# Mutational analysis of an antibody Fv designed against SdhE

The target was the FAD assembly factor SdhE from Thiohalophilus.

Target sequence: MTMLTDSTPEQSRIYWQCRRGMLELDLMLQPFVENHFTRLTQQQRDALATLLTYPDQQLLDYLLGYGVPHDKDVADVAEQIRNAAGT

Starting Fv, with heavy chain (HC) and light chain (LC) each numbered sequentially: VH: EVQLVESGGGLVQPGGSLRLSCAASGFTFSRSDMNWVRQAPGKGLEWVSYISGIRGSTYYADSVKGRFTISRDNAKNSLYLQMNSLRAEDTAVYYCARTYFKNSDGQQTKYMDYWGQGTLVTVSS VL: DIVMTQSPLSLPVTPGEPASISCRSSQSLLINPDQSALDWYLQKPGQSPQLLIYLASNRASGVPDRFSGSGSGTDFTLKISRVEAEDVGVYYCMQAFLPYTFGQGTRLEIK

Folding the sequences together gives this model.
Amino acid sequence: MTMLTDSTPEQSRIYWQCRRGMLELDLMLQPFVENHFTRLTQQQRDALATLLTYPDQQLLDYLLGYGVPHDKDVADVAEQIRNAAGT
Amino acid sequence: EVQLVESGGGLVQPGGSLRLSCAASGFTFSRSDMNWVRQAPGKGLEWVSYISGIRGSTYYADSVKGRFTISRDNAKNSLYLQMNSLRAEDTAVYYCARTYFKNSDGQQTKYMDYWGQGTLVTVSS
Amino acid sequence: DIVMTQSPLSLPVTPGEPASISCRSSQSLLINPDQSALDWYLQKPGQSPQLLIYLASNRASGVPDRFSGSGSGTDFTLKISRVEAEDVGVYYCMQAFLPYTFGQGTRLEIK
């Protein structure tokens, strides 16, 4: 059973972009949006949307901690996703 | 050539159970997302359930949540739908359908491109 | 759930003439400025559904160019520039955010 049943248009767009066809990315991104999106502030949601525009290898590097996005808000969301995957 | 062949339909009493199968060939089944879609006699299409290939995530229509379970066996290239607590309104032709997926650095394309021929489930006293 | 509303539900057409089918969603289907999560299917008599259009405006492989899709957000249109006898069947729009929902269908018939 998923948390997507009552998704807003914003959550649906973000979740669409979370499917990358790479196991590690899909395991980190999809559960994060399923479980945490509704508790994010609008600033954090916008940063997540920005993070999802990166090419897949760069996105993976940021989520694994091999590099830090220049934008602080994007960097903070990347860390949140990494920390949620660790729990 | 992509092929999807459903089986396991039949007549069942209300409250009964039935397990549908979909045999897949001609593509990499383990990486493909799969769907069940149904059509009651003389009615329109209704999506029933979805299972992703990479992550194995499952999704259900509200009308079947708690009663139906989608699953896959990638070693057998097979998709399943376990249907429990069947009701008269579950009477339909059940299709399996593949979701094509392509991702290019966050630009995704996905759609249901191949459908099986369907299997009839009749729930009647 | 996102409700998809099609009109008309019945569409008699003279062969060679254009046809237009409308689909409206209860909430925005935008993915990005250029793409919406809206697909079109055709079910010919006695057959399984087949994909016609994906992401509002892209023709699926093998679909003739007389079929075109347009629209964005909540309002979408499928057009057939010149209807042929083989186009008879029921046309469904579907919104492609999970959980998926279909429109009611539009029955296209030759009159």

All structures and binding outcomes came from computational predictions, and none was measured.

## 1. HC Asp105Gly and HC Gln108Trp

Following HC Asp105Gly and HC Gln108Trp, the target was predicted to be bound far worse than by the parent sequence. In CDR-H3, HC Gln108 had hydrogen-bonded to the backbone of target Trp16, Gln17 and Arg19, and HC Asp105 to that of target Asp56. The mutant could not be placed reliably on the target, perhaps because these anchors were gone, and it was discarded.

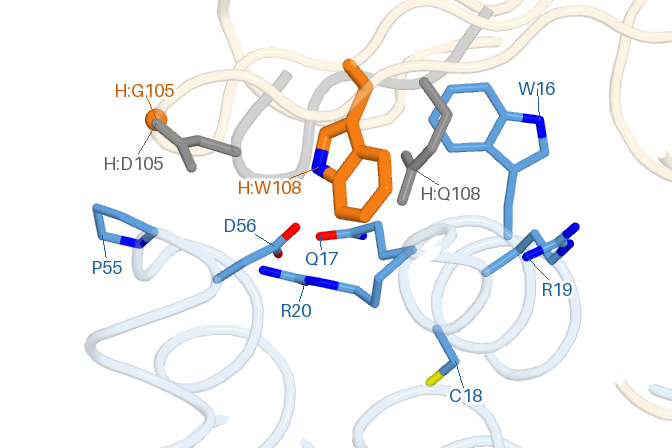
HC Gln108Trp and HC Asp105Gly, with old side chains in gray, new ones in orange, and target residues Trp16 to Arg20, Pro55 and Asp56 in blue. Here and below, any dashes link polar atoms that lie close in one sampled model; the text follows the consensus of the predictions, so the two can differ.

## 2. HC Gly106Asp and LC Ile31Thr

The HC Gly106Asp, LC Ile31Thr mutant was modelled to bind about as well as the parent sequence, which was retained. In CDR-L1, threonine lay against target Trp16 as isoleucine had. HC Gly106 had only grazed target Arg20 and Asp56, and aspartate found no consistent partner. The salt bridge from HC Asp33 to target Arg19 disappeared, possibly offset by added packing from HC Ile54.

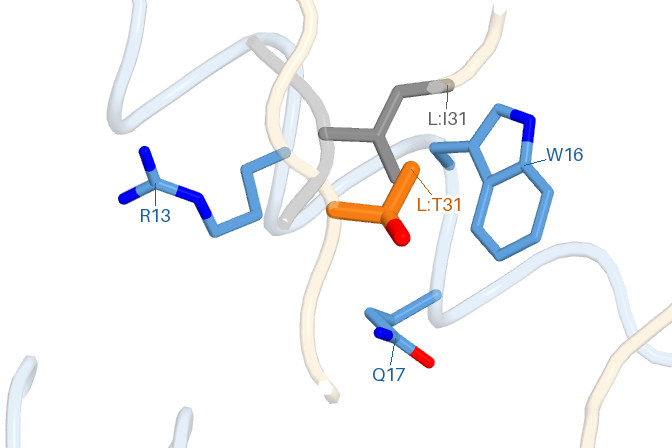
LC Ile31Thr with target Arg13, Trp16 and Gln17.

## 3. HC Arg55Tyr and LC Leu55Phe

When HC Arg55Tyr and LC Leu55Phe were introduced, predicted binding held steady. In CDR-H2, HC Arg55 had lain along a target helix, hydrogen-bonding to its Gln30 and forming a salt bridge with its Glu34. Tyrosine covered much of the same surface and hydrogen-bonded to target Glu34, suggesting that the charge was dispensable. LC Phe55 preserved the CDR-L2 contact with target Trp16. Neither mutation was kept.

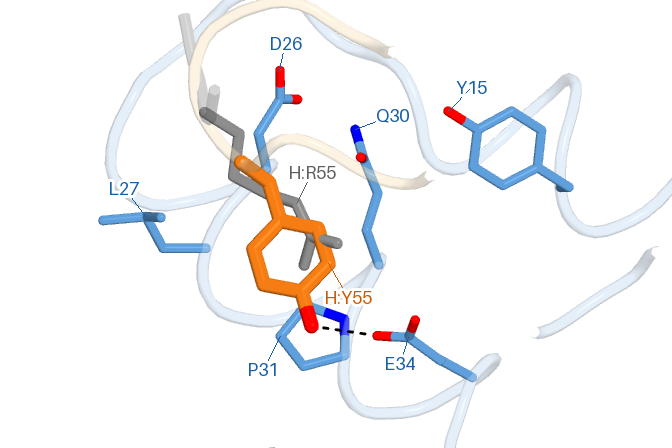
HC Arg55Tyr with target Leu27, Gln30, Pro31 and Glu34.

## 4. HC Arg55Tyr and LC Ala37Phe

The HC Arg55Tyr, LC Ala37Phe mutant was expected to show far weaker binding than the parent sequence and was dropped. HC Tyr55 again bonded to target Glu34, and LC Phe37 in CDR-L1 touched target Trp16 as alanine had, but the antibody shifted on the target. Because HC Arg55Tyr had been tolerated in mutant 3, the likelier cause was a phenyl ring too bulky for the space beside target Trp16.

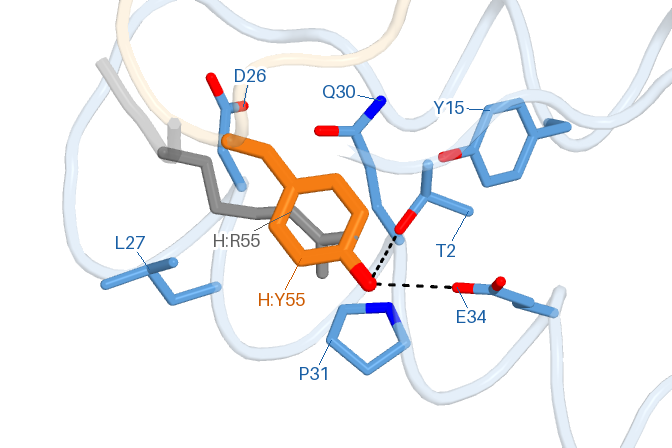
HC Arg55Tyr with target Tyr15, Gln30, Pro31 and Glu34.

## 5. HC Thr58Ser and HC Tyr59Trp

After HC Thr58Ser and HC Tyr59Trp, the target was predicted to be bound about as well as by the parent sequence, which stayed in place. Neither residue at HC position 58 engaged the target consistently. HC Trp59 kept the contact with target Leu4 and replaced a hydrogen bond to target Tyr15 with packing, apparently an even exchange.

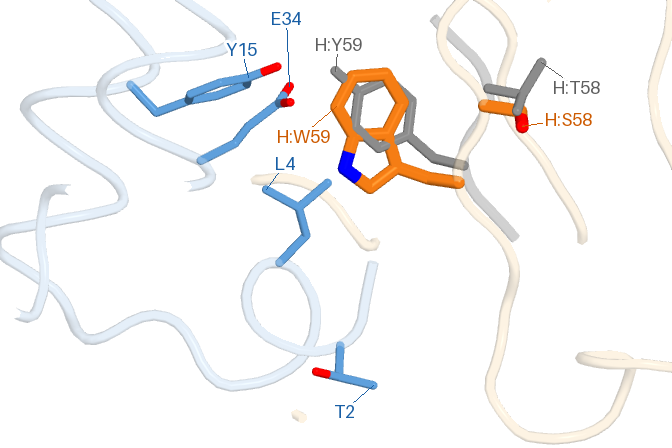
HC Tyr59Trp and HC Thr58Ser with target Thr2, Leu4, Tyr15 and Glu34.

## 6. HC Lys110Ile and LC Ala96Met

The HC Lys110Ile, LC Ala96Met mutant bound the target better in the prediction and became the parent sequence. In CDR-H3, HC Lys110 had rested against target Trp16, whereas isoleucine also reached target Arg19. In CDR-L3, methionine turned a marginal contact with target Trp16 into full packing. Better burial of the indole ring, and one less positive charge near target Arg19, may both have helped, although the two mutations were not separated.

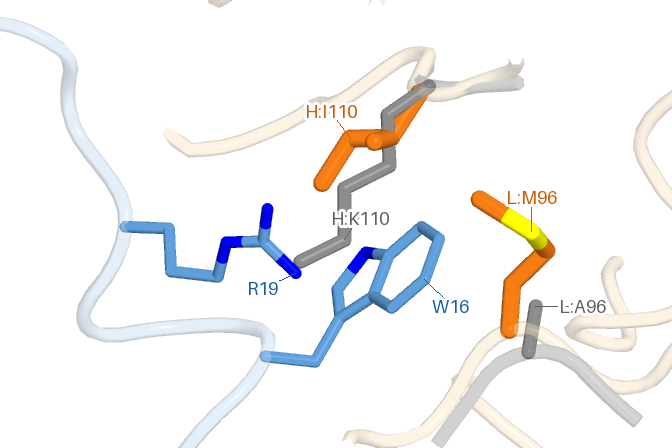
HC Lys110Ile and LC Ala96Met with target Trp16 and Arg19.

## 7. HC Phe101Tyr and HC Gln108Pro

Introducing HC Phe101Tyr and HC Gln108Pro gave much looser predicted binding, and neither was kept. In CDR-H3, tyrosine retained the packing against target Arg19, Arg20 and Gly21 and added a hydrogen bond to target Asp26. Proline, which has no side-chain amide, lost all three bonds to the target backbone and touched only target Gln17. The binding orientation also changed, and either mutation could have been responsible.

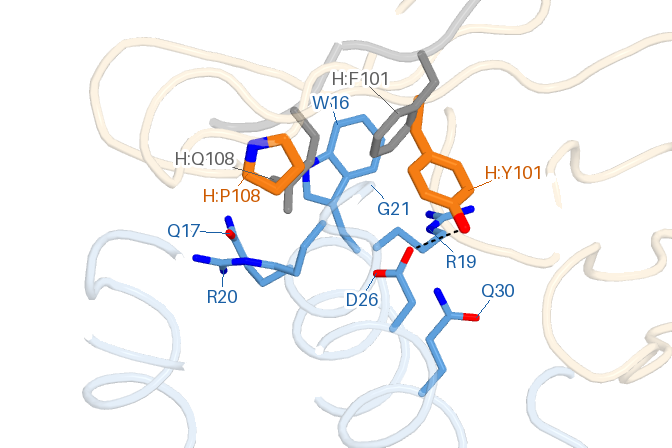
HC Phe101Tyr and HC Gln108Pro with target Trp16, Gln17, Arg19 to Gly21 and Asp26.

## 8. HC Tyr50Arg and HC Asp105Thr

The HC Tyr50Arg, HC Asp105Thr mutant was expected to bind on par with the parent sequence and was not adopted. In CDR-H2, a hydrogen bond to target Arg19 gave way to a positive charge close to that residue. HC Thr105 lost the contacts with target Pro55 and Asp56 but removed a negative charge beside the latter. One repulsion may thus have been traded for another.

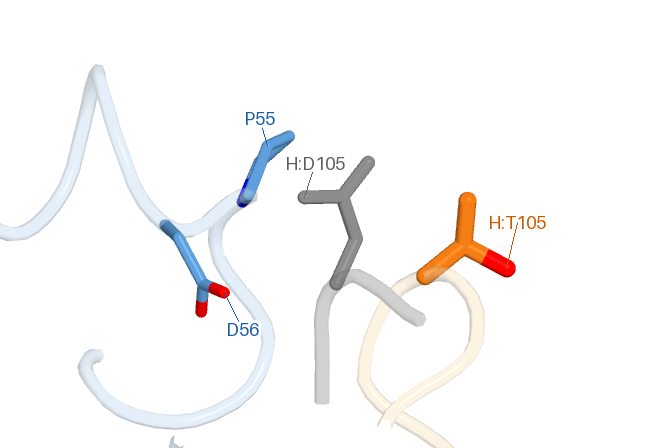
HC Asp105Thr with target Pro55 and Asp56.

## 9. HC Tyr50Trp and HC Phe101Tyr

Following HC Tyr50Trp and HC Phe101Tyr, the target was predicted to be bound far worse than by the parent sequence, which was retained. HC Trp50 exchanged the hydrogen bond to target Arg19 for packing against target Leu4 and Tyr15. As in mutant 7, HC Tyr101 bonded to target Asp26 and the antibody moved, here separating HC Arg55 from target Asp26 and Gln30. The recurrence suggested that the added hydroxyl favored a poorer overall fit.

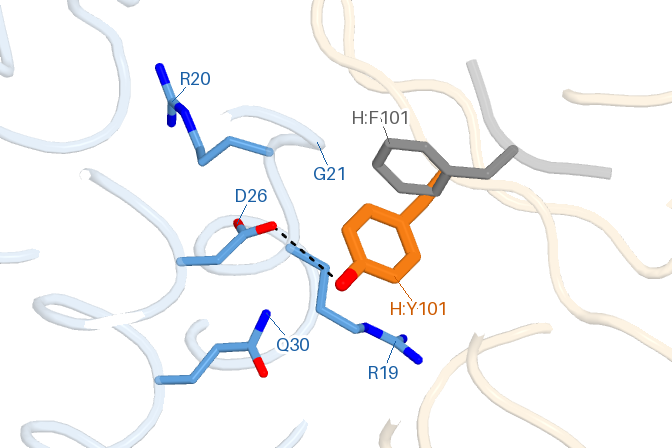
HC Phe101Tyr with target Arg19 to Gly21, Asp26 and Gln30.

## 10. HC Asp33Thr and HC Arg55Ile

The HC Asp33Thr, HC Arg55Ile mutant was computed to bind about as well as the parent sequence and was set aside. Threonine in CDR-H1 gave up the salt bridge to target Arg19, and isoleucine gave up the one to target Glu34 while lying against target Asp26, Leu27 and Gln30. Nonpolar packing, including a new contact between LC Leu98 and target Leu4, may have compensated.

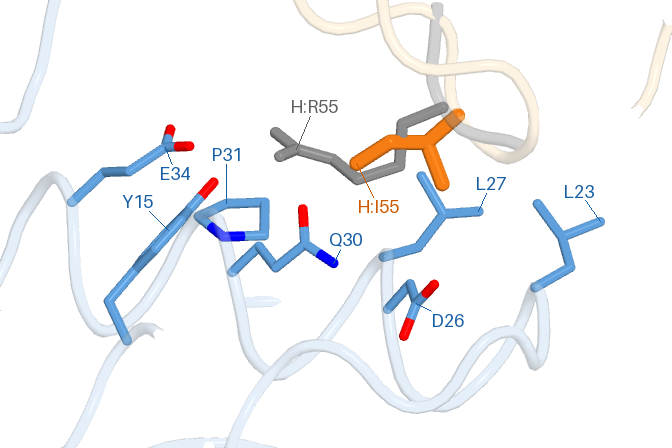
HC Arg55Ile with target Asp26, Leu27, Gln30, Pro31 and Glu34.

## 11. HC Asp105Asn and LC Leu55Met

With HC Asp105Asn and LC Leu55Met introduced, modelled binding was essentially unchanged, and neither was carried forward. Asparagine kept the contacts with target Pro55 and the backbone of target Asp56 without the like charge, while methionine still met target Trp16. Relieving the repulsion brought no evident gain, though HC Gln108 also lost its bond to the backbone of target Trp16.

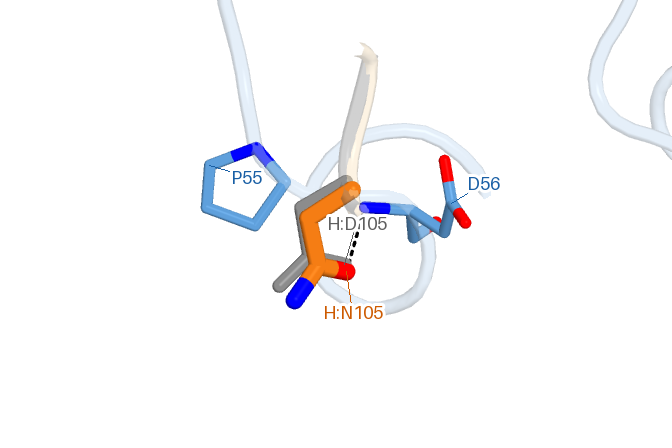
HC Asp105Asn with target Pro55 and Asp56.

## 12. HC Tyr50Trp and HC Arg55Leu

The HC Tyr50Trp, HC Arg55Leu mutant was expected to show stronger binding than the parent sequence and replaced it. HC Trp50 again left target Arg19 for target Leu4 and Tyr15. HC Leu55 stayed against target Gln30 and Pro31 without arginine's polar bonds. Nearby, HC Tyr59 lost its hydrogen bonds to target Tyr15 and Glu34, HC Ser57 gained one to target Glu34, and HC Thr58 paired backbone to backbone with target Thr2 and Leu4.

Securing the target's N-terminal segment plausibly produced the gain, although neither mutation could be credited alone. The result also pointed further to HC Phe101Tyr as the liability in mutant 9.

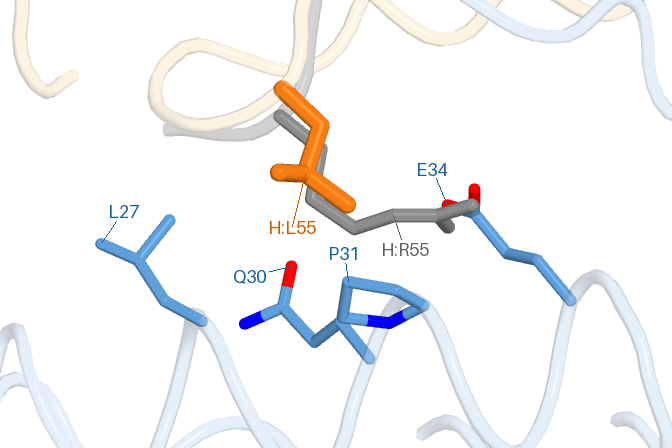
HC Arg55Leu with target Leu27, Gln30, Pro31 and Glu34, with the previous binder superimposed on the new pose.

## 13. HC Arg31Ile and HC Asn103His

After HC Arg31Ile and HC Asn103His, the target was predicted to be bound far more weakly, and both were rejected. HC Arg31 in CDR-H1 had only brushed target Gly21, whereas HC Asn103 in CDR-H3 had hydrogen-bonded to both the backbone of target Arg20 and target Asp56. Losing this bridge was the more plausible cause, but no reliable complex was obtained to support that reading.

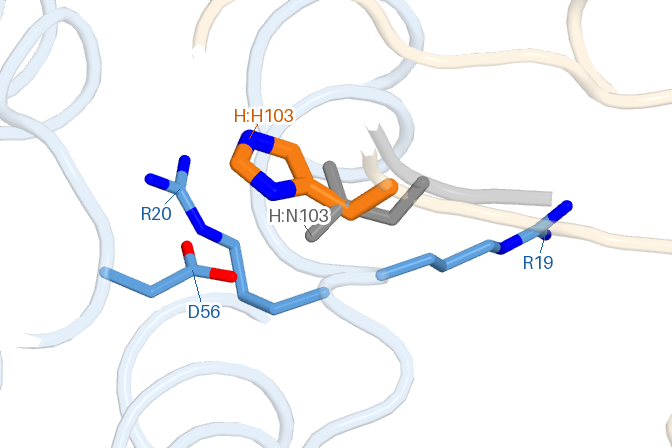
HC Asn103His with target Arg19, Arg20 and Asp56.

## 14. HC Asp33Glu and HC Asp113Ser

The HC Asp33Glu, HC Asp113Ser mutant was modelled to bind the target better and became the parent sequence. HC Asp33 had by then retained only a slight contact with target Arg19. Glutamate, one methylene longer, lay against that arginine and restored the salt bridge. HC position 113 in CDR-H3 made no persistent contact before or after, so the added reach was the simplest explanation, although an indirect effect of serine remained possible.

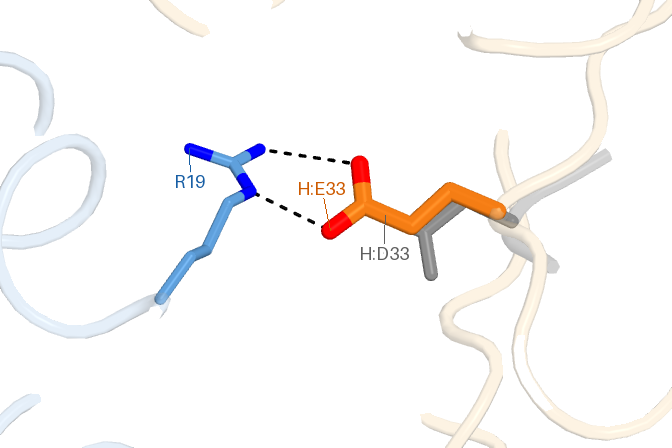
HC Asp33Glu with target Arg19.

## 15. HC Asn103Asp and HC Gln108Ile

Introducing HC Asn103Asp and HC Gln108Ile loosened predicted binding, and the parent sequence was kept. Aspartate lost the hydrogen bonds to target Arg20 and Asp56. Isoleucine lay against target Arg19 and Arg20 but lacked glutamine's bonds to the backbone of target Gln17 and Arg19. Both mutations removed amide hydrogen-bond donors, which probably accounted for the decline.

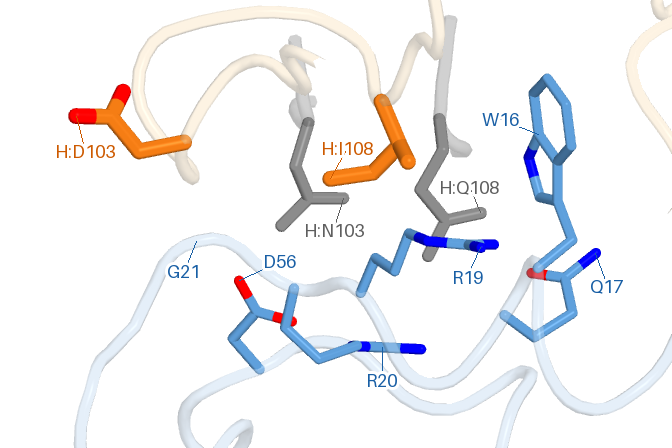
HC Gln108Ile and HC Asn103Asp with target Trp16, Gln17, Arg19, Arg20 and Asp56.

## 16. HC Ile110Leu and LC Phe97Leu

The HC Ile110Leu, LC Phe97Leu mutant was expected to show weaker binding than the parent sequence and was dropped. HC Leu110 met target Trp16 and Arg19 just as isoleucine had. In CDR-L3, LC Leu97 still touched target Ser12 and Arg13 but no longer reached target Trp16. The lost aromatic contact was a likely cause, though the altered branching at HC position 110 could have contributed.

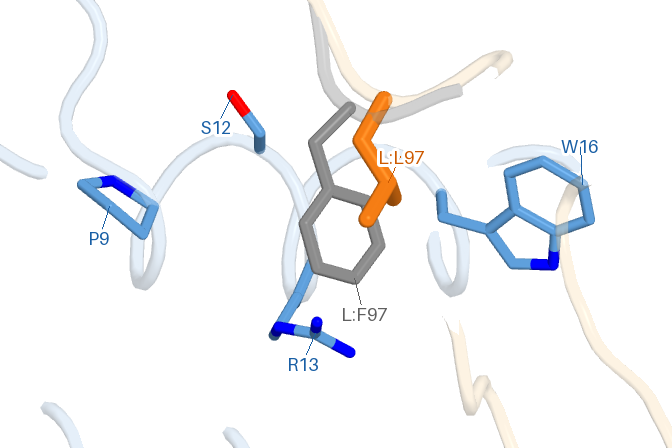
LC Phe97Leu with target Pro9, Ser12, Arg13 and Trp16.

## 17. HC Gln108Val and LC Met96Val

Following HC Gln108Val and LC Met96Val, the target was predicted to be bound far worse than by the parent sequence, and neither was kept. Both valines contacted target Trp16, but the bonds to the backbone of target Gln17 and Arg19 were gone, and HC Phe101 lost contact with target Arg20. Every mutant lacking HC Gln108 had fared worse, which implicated its amide, although each also carried a second mutation.

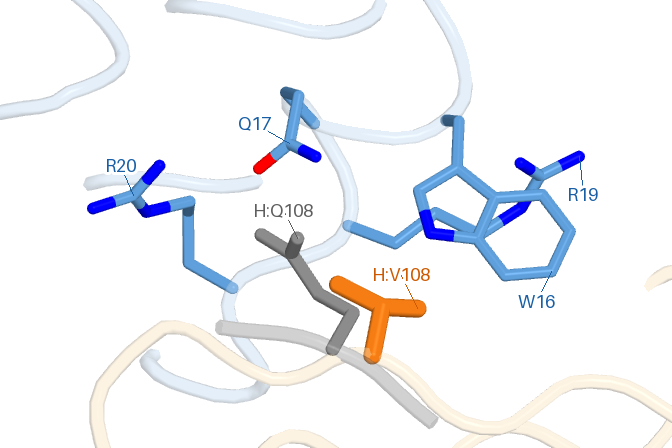
HC Gln108Val with target Trp16, Gln17, Arg19 and Arg20.

## Final design and interface preferences

The best design combined HC Asp33Glu, HC Tyr50Trp, HC Arg55Leu, HC Lys110Ile, HC Asp113Ser and LC Ala96Met. It was predicted to bind far better than the starting Fv, and its interface was modelled with confidence.

Final sequence: VH: EVQLVESGGGLVQPGGSLRLSCAASGFTFSRSEMNWVRQAPGKGLEWVSWISGILGSTYYADSVKGRFTISRDNAKNSLYLQMNSLRAEDTAVYYCARTYFKNSDGQQTIYMSYWGQGTLVTVSS VL: DIVMTQSPLSLPVTPGEPASISCRSSQSLLINPDQSALDWYLQKPGQSPQLLIYLASNRASGVPDRFSGSGSGTDFTLKISRVEAEDVGVYYCMQMFLPYTFGQGTRLEIK

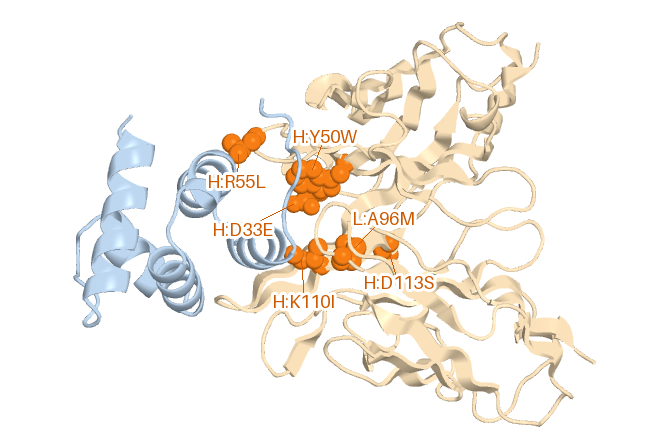
The final complex, with the target in pale blue, the binder in pale orange and side chains that differ from the start as orange spheres.

The predictions favored a largely nonpolar enclosure around target Trp16, including HC Ile110, LC Met96, an aromatic LC Phe97 and a small LC Ala37. Around the target loop from Arg19 to Gly21, they favored amides at HC positions 103 and 108 to bond with the backbone, phenylalanine at HC position 101, and an acid at HC position 33 long enough to reach target Arg19. In CDR-H2, they favored HC Trp50 against target Leu4 and Tyr15 together with HC Leu55 on the helix, accompanied by backbone pairing between HC Thr58 and the target's N-terminal segment.

HC positions 55, 59 and 105 and LC positions 31 and 55 accepted some variation. The changes to avoid, all inferred from paired mutations, were replacing HC Gln108 or HC Asn103, adding a hydroxyl to HC Phe101, placing a bulky ring at LC position 37 and removing the ring at LC position 97.